Interviewer: How does a small helical binder hold a long, greasy stretch of helix and neighbouring loops, with charges scattered among them? Our target is a Crp/Fnr family transcriptional regulator from Ilyobacter.

Its sequence: MIDKKVLDRIFEILPKTSLFGGISEEEIEYFAMLMEEVRYKEGDVIFSEGEPPGDSYLILDGKVDFLMLGEKLGTVKDGKLFGVVAPLGIQKQLSTAIAKTDITLAVIPKMALLKISEERQELFGKIMFNIARDLARNLILVKKILMEHMEWCKID

The starting minibinder: NSYRKTFETLQTVAGAYMMLSRIANELAKAEDDDDDDDDDRKRRRKIAKEALKMVDEAEKKLDAILQ

Here is the predicted structure of the unmutated complex.
């Protein structure tokens, strides 16, 4: 159960996150009531590549690094959601998530998304749409890196 | 129930995104290494081209959801 201070933090990070786009304050409060707060210290492992799928996480404060096969994929900060996509079609975590700083996370239990899908279908649709939009933005960044590499590889 | 299929599609795309992000980062790291020969550049350009095709496929899946 999320307390009032954590709910206030969620409202403070709204400009930094796409998760709550188009979602009313009542819907945000409902979603937040399904969350729990957890804290990690710099260097702590949140989950490891190869582990069974687990909960999803919204970063309330701090930064998280992602590694795959020992290589850093990137860093995300407050307002980013991670871990949401591992549970349903992939039987293991694809990356290791490590606290880059001390962090505070809102934990979205694995069953919370299922509960929303059953009880608040319109809200679930909004959450899925927001996640899709975030992935589309992330793919644009990956596309830019790949296109820049294609240009770098040209030999004149 | 229709949202479950949407969530499964997002999961597939997110898996692809993680792999593509790694490929992109590895290729970007290779740009800082000046000891590559022409065959290495040609191979890496081919990898980037195939990765871009996979990005296009993932974008099409997301467009279907975002319509």
């Amino acid at each position: 159960m999320i307390d009032k201070k954590v709910l206030d933090r969620i409202f403070e990070i709204l400009p930094k996150t796409s998760l709550f786009g188009g979602i009313s304050e009542e819907e945000i409060e409902y979603f937040a009531m399904l969350m729990e707060e957890v804290r990690y210290k710099e260097g702590d492992v949140i989950f490891s590549e190869g582990e069974p799928p687990g909960d999803s996480y919204l970063i309330l404060d701090g930064k998280v690094d992602f590694l795959m096969l020992g290589e850093k994929l990137g860093t995300v900060k407050d307002g980013k959601l991670f871990g949401v996509v591992a549970p349903l079609g992939i039987q293991k975590q694809l990356s290791t998530a490590i606290a880059k700083t001390d962090i505070t996370l809102a934990v979205i239990p694995k069953m919370a998304l299922l509960k929303i899908s059953e009880e608040r279908q319109e809200l679930f649709g909004k959450i899925m749409f927001n996640i899709a939009r975030d992935l589309a933005r992330n793919l644009i960044l990956v596309k830019k890196i790949l296109m820049e590499h294609m240009e770098w590889c040209k030999i004149d | 129930n229709s949202y479950r299929k949407t969530f499964e599609t997002l999961q597939t795309v997110a898996g692809a995104y993680m792999m593509l992000s790694r490929i992109a980062n590895e290729l970007a790291k290779a740009e800082d290494d000046d000891d590559d020969d022409d065959d290495d550049r040609k191979r890496r350009r081919k990898i980037a081209k195939e990765a871009l095709k996979m990005v296009d496929e993932a974008e099409k899946k997301l467009d279907a959801i975002l319509q």

Designer: It has to match both shape and charge, here with two helices. The binder has 67 residues, and every higher number we mention belongs to the target. All structures and binding changes are computed predictions, unconfirmed by measurement.

Interviewer: Binder Tyr3 rests against target Phe124, and Ala48 against Met150. What's the likely effect of Y3W+A48I?

Designer: Likely a large loss in binding. No reliable complex emerges. Both side chains grow, so crowding is possible at either site.

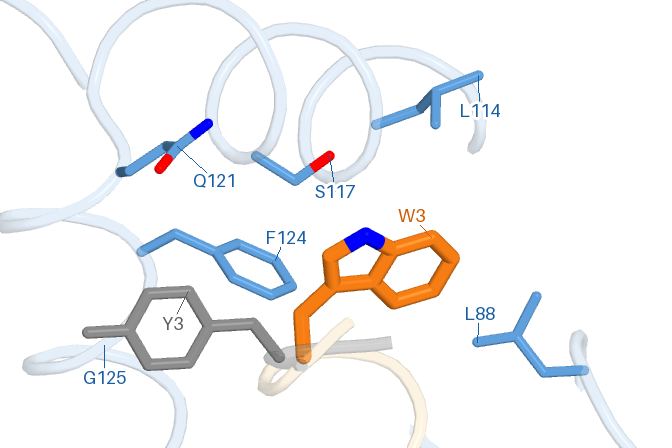
Y3W overlaid on the earlier pose near Gln121 and Phe124, with the old side chain gray, the new one orange and target residues blue. In every panel, a dashed line is a polar contact in that particular model; the description keeps to bonds found in a majority of the models.

Interviewer: Tyr17 lies against Asn138, Leu139 and Val142, and Lys29 pairs with Glu71. Changing Tyr3 too, does Y3V+Y17W+K29H strengthen or weaken the complex?

Designer: Weakens it greatly in the prediction, leaving the pose uncertain. Mostly neutral histidine would probably forfeit the salt bridge, and tryptophan may not fit.

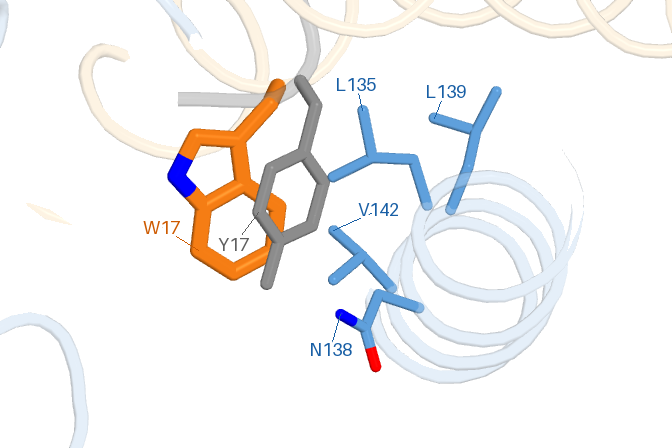
Y17W beside target Asn138, Leu139 and Val142.

Interviewer: Leu10 meets Met128, Ile131 and Ala132; Arg45 meets Met150 and Cys153. Is L10A+R45K predicted to strengthen or weaken binding?

Designer: Predicted to weaken it sharply, with no dependable placement. Lysine keeps the charge, so I suspect alanine, which would leave a hydrophobic patch uncovered.

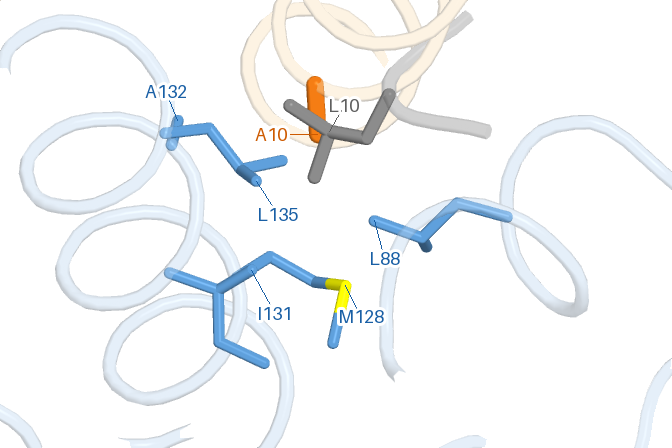
L10A near target Met128, Ile131 and Ala132.

Interviewer: Arg44 touches His149 and Trp152, Glu59 pairs with Lys143, and Ala64 has no steady partner. What's the likely effect of R44F+E59L+A64V?

Designer: Likely a large loss. Without a trustworthy structure, contacts can't explain it.

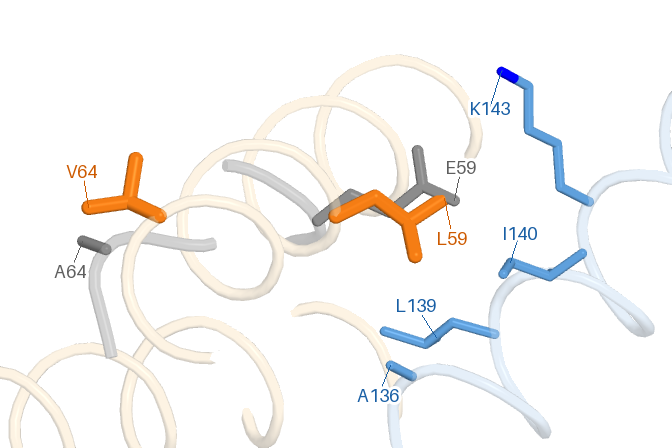
E59L and A64V, with target Leu139, Ile140 and Lys143.

Interviewer: Gln11 hydrogen-bonds to the backbone of Val85 and Gly89. With Arg44 also replaced, does Q11W+R44L strengthen or weaken the complex?

Designer: The predicted complex is far weaker and poorly defined. Bulky tryptophan may fit that loop badly, though losing Arg44 could matter too.

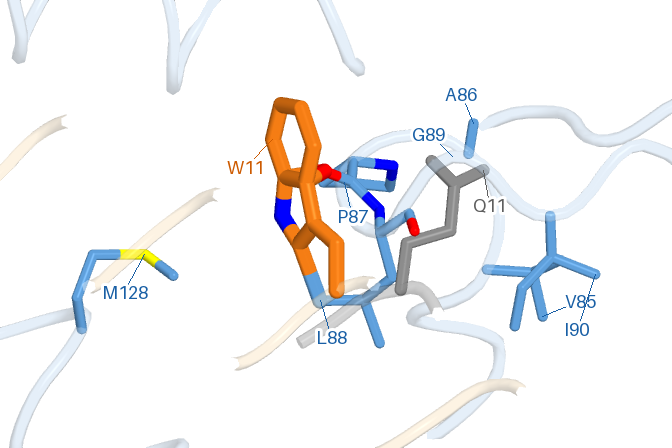
Q11W beside target Val85, Leu88 and Gly89.

Interviewer: Glu31 hydrogen-bonds to His149, Leu66 meets Phe129, Ala132 and Arg133, and Tyr17 covers Leu139. Is Y17H+E31L+L66Y predicted to help or hurt binding?

Designer: Predicted to hurt it badly. The geometry is unclear, but leucine cannot keep that hydrogen bond, and histidine offers less nonpolar surface.

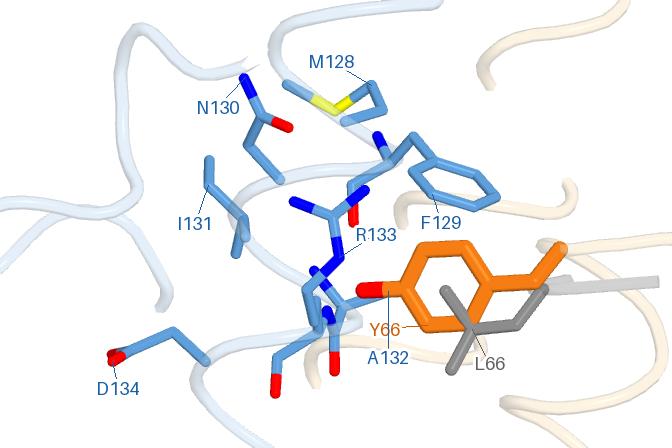
L66Y overlaid on the earlier pose near target Phe129 and Arg133.

Interviewer: Ala51 touches Leu146, and Leu62 sits among Ala132, Leu135 and Ala136. What should we expect from A51M+L62Y?

Designer: Likely a severe loss, with no settled pose. Larger side chains may hold the helices away from the target.

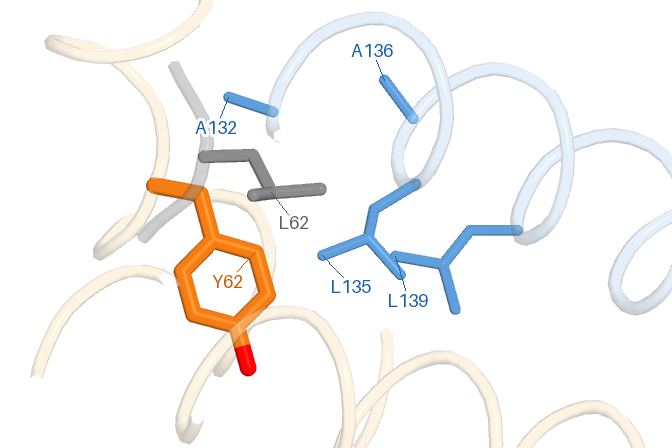
L62Y overlaid on the earlier pose near target Ala132 and Ala136.

Interviewer: Arg22 leans on Met68 and Leu69, while Gln11 holds the target's loop backbone. Does Q11V+R22Y strengthen or weaken the complex?

Designer: Weakens it greatly, as modelled. No clear arrangement results, though losing glutamine's hydrogen bonds might contribute.

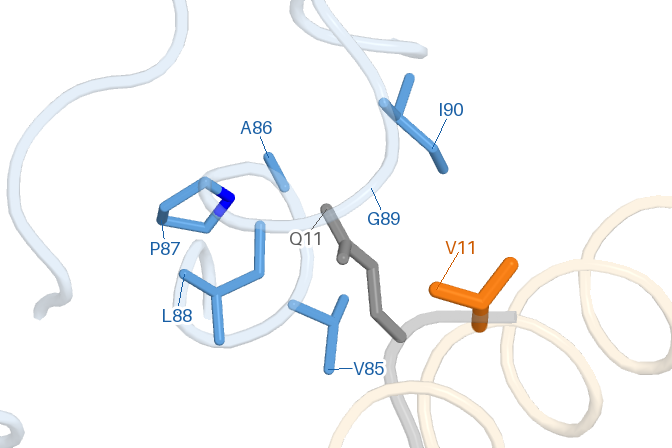
Q11V overlaid on the earlier pose near target Val85 and Gly89.

Interviewer: Ala24 nestles against Ile145 and Leu146; Ile65 grazes Phe129 and Ala132. Is A24I+I65E predicted to strengthen or weaken binding?

Designer: Predicted to weaken it heavily, without a credible pose. Isoleucine may crowd a close fit, and glutamate puts charge beside nonpolar residues.

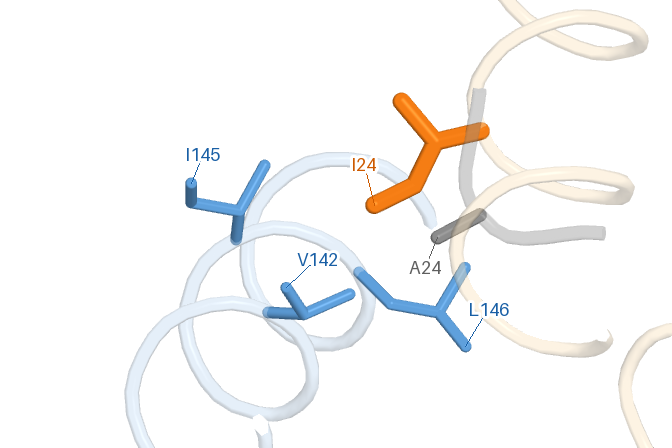
A24I beside target Val142, Ile145 and Leu146.

Interviewer: Thr6 only brushes Met128, and Glu31 contacts His149 and Trp152. What's the likely effect of T6Q+E31R?

Designer: Likely a large gain, making this the running best. Gln6 lies against Met128, and Arg31 against Trp152, without the His149 hydrogen bond. Elsewhere, Arg4 takes over Leu88 from Phe7 and Gln11, and Val13 reaches Leu135. Glutamine's length and arginine's attraction to aromatic rings may both help, but neither is isolated.

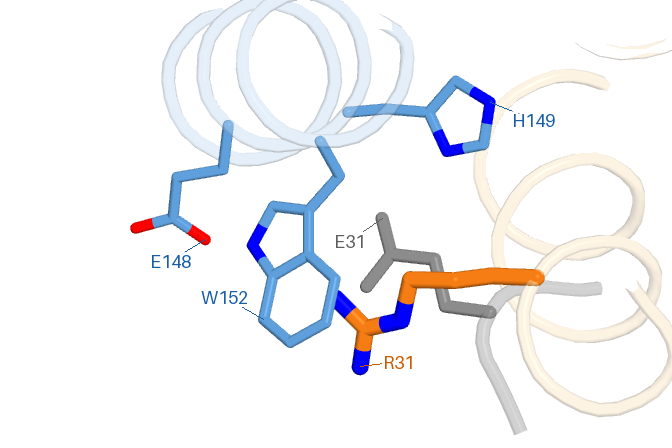
E31R near target Glu148, His149 and Trp152.

Interviewer: On that background, Glu26 sits near the like-charged Glu71, and Leu62 still reaches Leu135. Does E26Y+L62V strengthen or weaken the complex?

Designer: Weakens it greatly in the prediction. Tyr26 finds no steady partner, Val62 loses Leu135, and the Met19 contact with Met68 and Arg22 contact with Leu73 disappear. Lost packing probably outweighs any relief of repulsion.

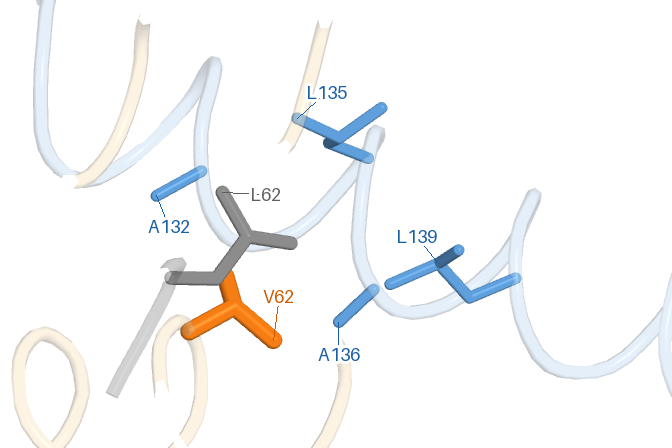
L62V near target Ala132, Leu135 and Ala136.

Interviewer: Phe7 sits among Pro87, Leu113, Phe124 and Met128, with Leu10 against Ile131. Is F7H+L10V predicted to strengthen or weaken binding?

Designer: Predicted to weaken it sharply. Placement is unreliable, but a polar ring and a shorter chain could both erode this hydrophobic cluster.

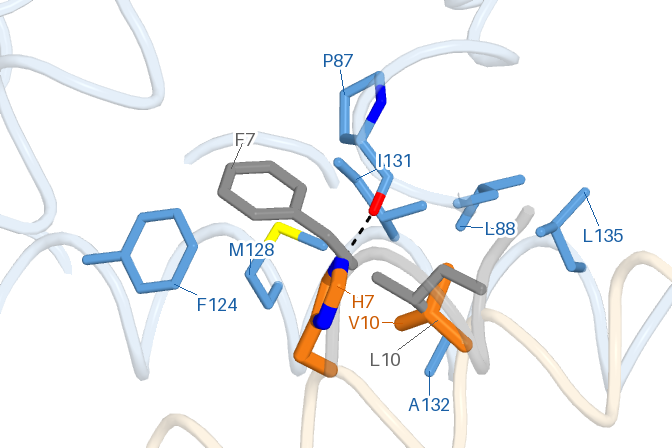
L10V and F7H near target Phe124, Met128 and Ile131.

Interviewer: Arg22 now touches Met68, Leu69 and Leu73, while Leu10 and Leu62 share Ala132. What's the likely effect of L10V+R22K+L62R?

Designer: Likely a large loss, with the pose unresolved. Shortening one leucine and putting charge in place of the other plausibly spoils nonpolar packing.

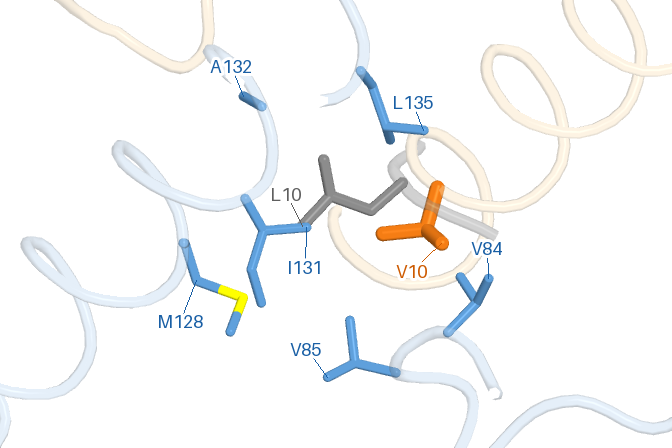
L10V overlaid on the earlier pose near target Met128 and Ala132.

Interviewer: Tyr3 meets Ser117 and Phe124, Arg4 meets Leu88, and Leu10 covers Met128. Does Y3H+R4K+L10Q strengthen or weaken the complex?

Designer: It's expected to weaken it greatly, and no firm structure emerges. Every Leu10 replacement so far accompanies a loss, suggesting its size and greasiness matter, though none comes alone.

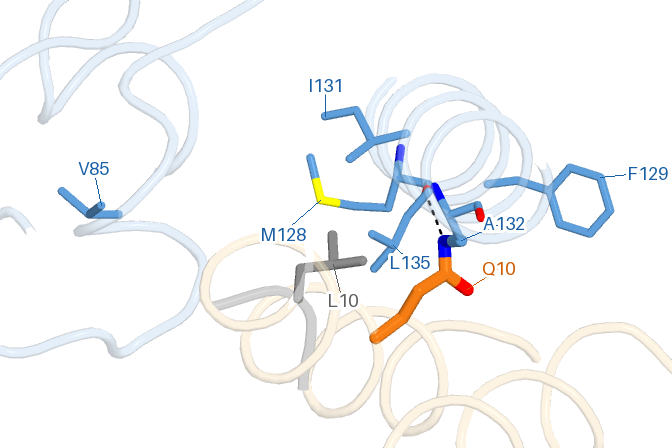
L10Q near target Met128, Ile131 and Ala132.

Interviewer: Tyr3 rests on Phe124, Arg22 lies by Met68, and Glu59 touches Leu139 while pairing with Lys143. Is Y3P+R22Y+E59L predicted to strengthen or weaken binding?

Designer: Predicted to strengthen it, so all three join the running best. Pro3 keeps Ser117 and Phe124, and Tyr22 adds Glu71 to arginine's contacts. Leu59 gives up the salt bridge but covers Ala136, Leu139 and Ile140. Broader nonpolar contact may explain the gain, and proline is often tolerated where a helix begins. R22Y and E59L each appear in earlier losing variants, so context seems to matter.

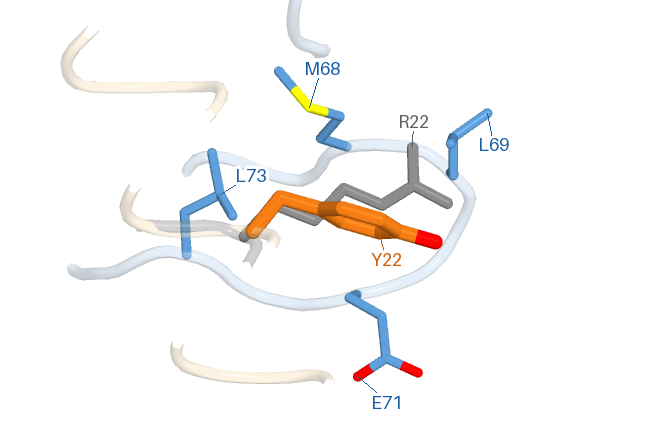
R22Y beside target Met68, Leu69, Glu71 and Leu73.

Interviewer: Leu20 now skims Leu139 and Val142, and Leu27 lies against His149. What's the likely effect of L20Q+L27H?

Designer: Likely a large loss, with no convincing pose. Two polar replacements could disturb the interface or the binder's own packing.

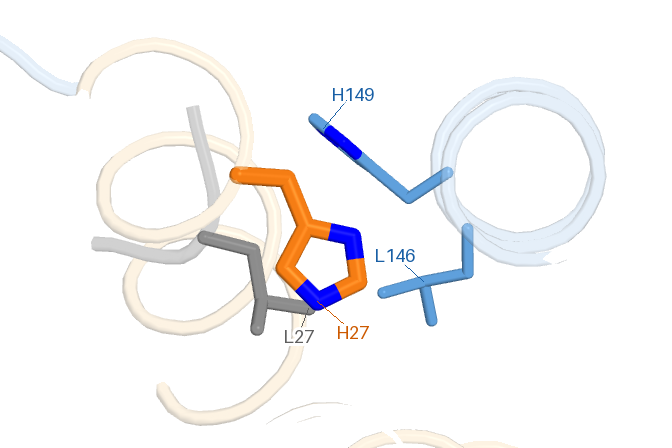
L27H overlaid on the earlier pose near target Leu146 and His149.

Interviewer: Glu26 remains near Glu71, Leu27 on His149, and Ala58 on Leu139. Does E26Q+L27I+A58N strengthen or weaken the complex?

Designer: Does neither in the prediction, so the running best stays. Ile27 keeps His149, Gln26 grazes Glu71, Asn58 hardly reaches Leu139, and Leu10 gains Leu135. Small gains and losses may cancel.

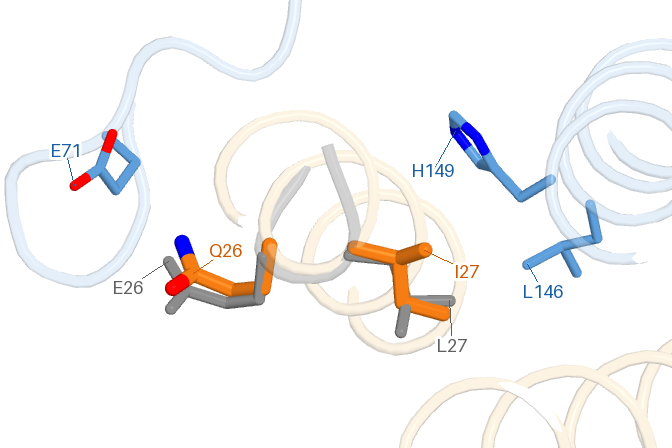
L27I and E26Q near target Glu71, Leu146 and His149.

Interviewer: Gln11 now only brushes the Val85 loop, Leu20 skims Val142, and Glu26 faces Glu71. Is Q11V+L20N+E26N predicted to strengthen or weaken binding?

Designer: Neither; predicted binding stays about the same, and the mutations aren't kept. Val11 meets Val85, Ala86 and Gln91, Asn20 grazes Val142, and Asn26 hydrogen-bonds to Glu71. The contacts don't explain why nothing improves. Tolerance of polar Asn20 hints that His27 is the bigger problem in L20Q+L27H.

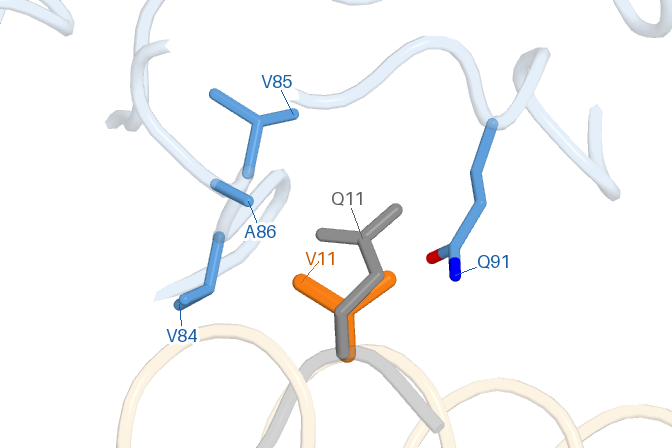
Q11V beside target Val85, Ala86 and Gln91.

Interviewer: Which design is best overall?

Designer: The one carrying Y3P+T6Q+R22Y+E31R+E59L, with a confidently modelled interface and far better predicted binding than the start.

Its sequence: NSPRKQFETLQTVAGAYMMLSYIANELAKARDDDDDDDDDRKRRRKIAKEALKMVDEALKKLDAILQ

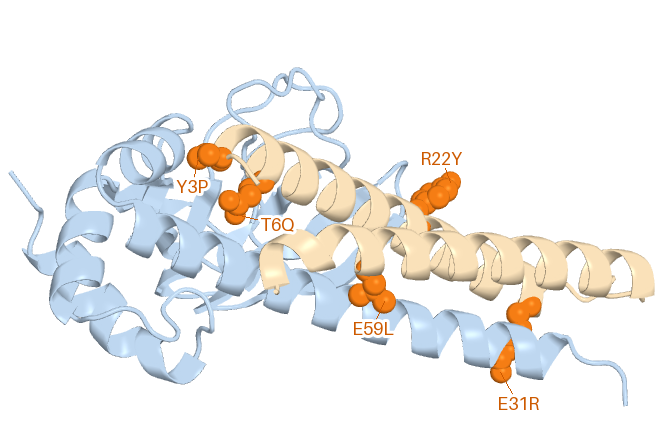
The final complex, with the target pale blue, the binder pale orange and side chains changed from the start as orange spheres.

Interviewer: What does this target want from a binder?

Designer: The predictions favor continuous nonpolar cover along its long helix. In the binder's first helix, that means aromatic Phe7 and Tyr17 with a full-sized Leu10. In the second, it means aliphatic Leu52, Val55, Leu59, Leu62 and Leu66. Alanine seems suited to the close approaches at binder positions 24, 48 and 51.

Around that core, they favor Gln6 reaching Met128, Tyr22 across the Met68 region, an aliphatic residue at position 27 against His149, and Arg31 on Trp152. Salt bridges remain from Lys29 to Glu71 and from Asp56 to Lys143, while variants removing the like charge at Glu26 show no net benefit.

They disfavor shorter or polar residues at binder positions 10 and 62, a polar ring at 7, and extra bulk at those alanines or Leu62. Since every variant combines mutations, each single-position preference remains an inference.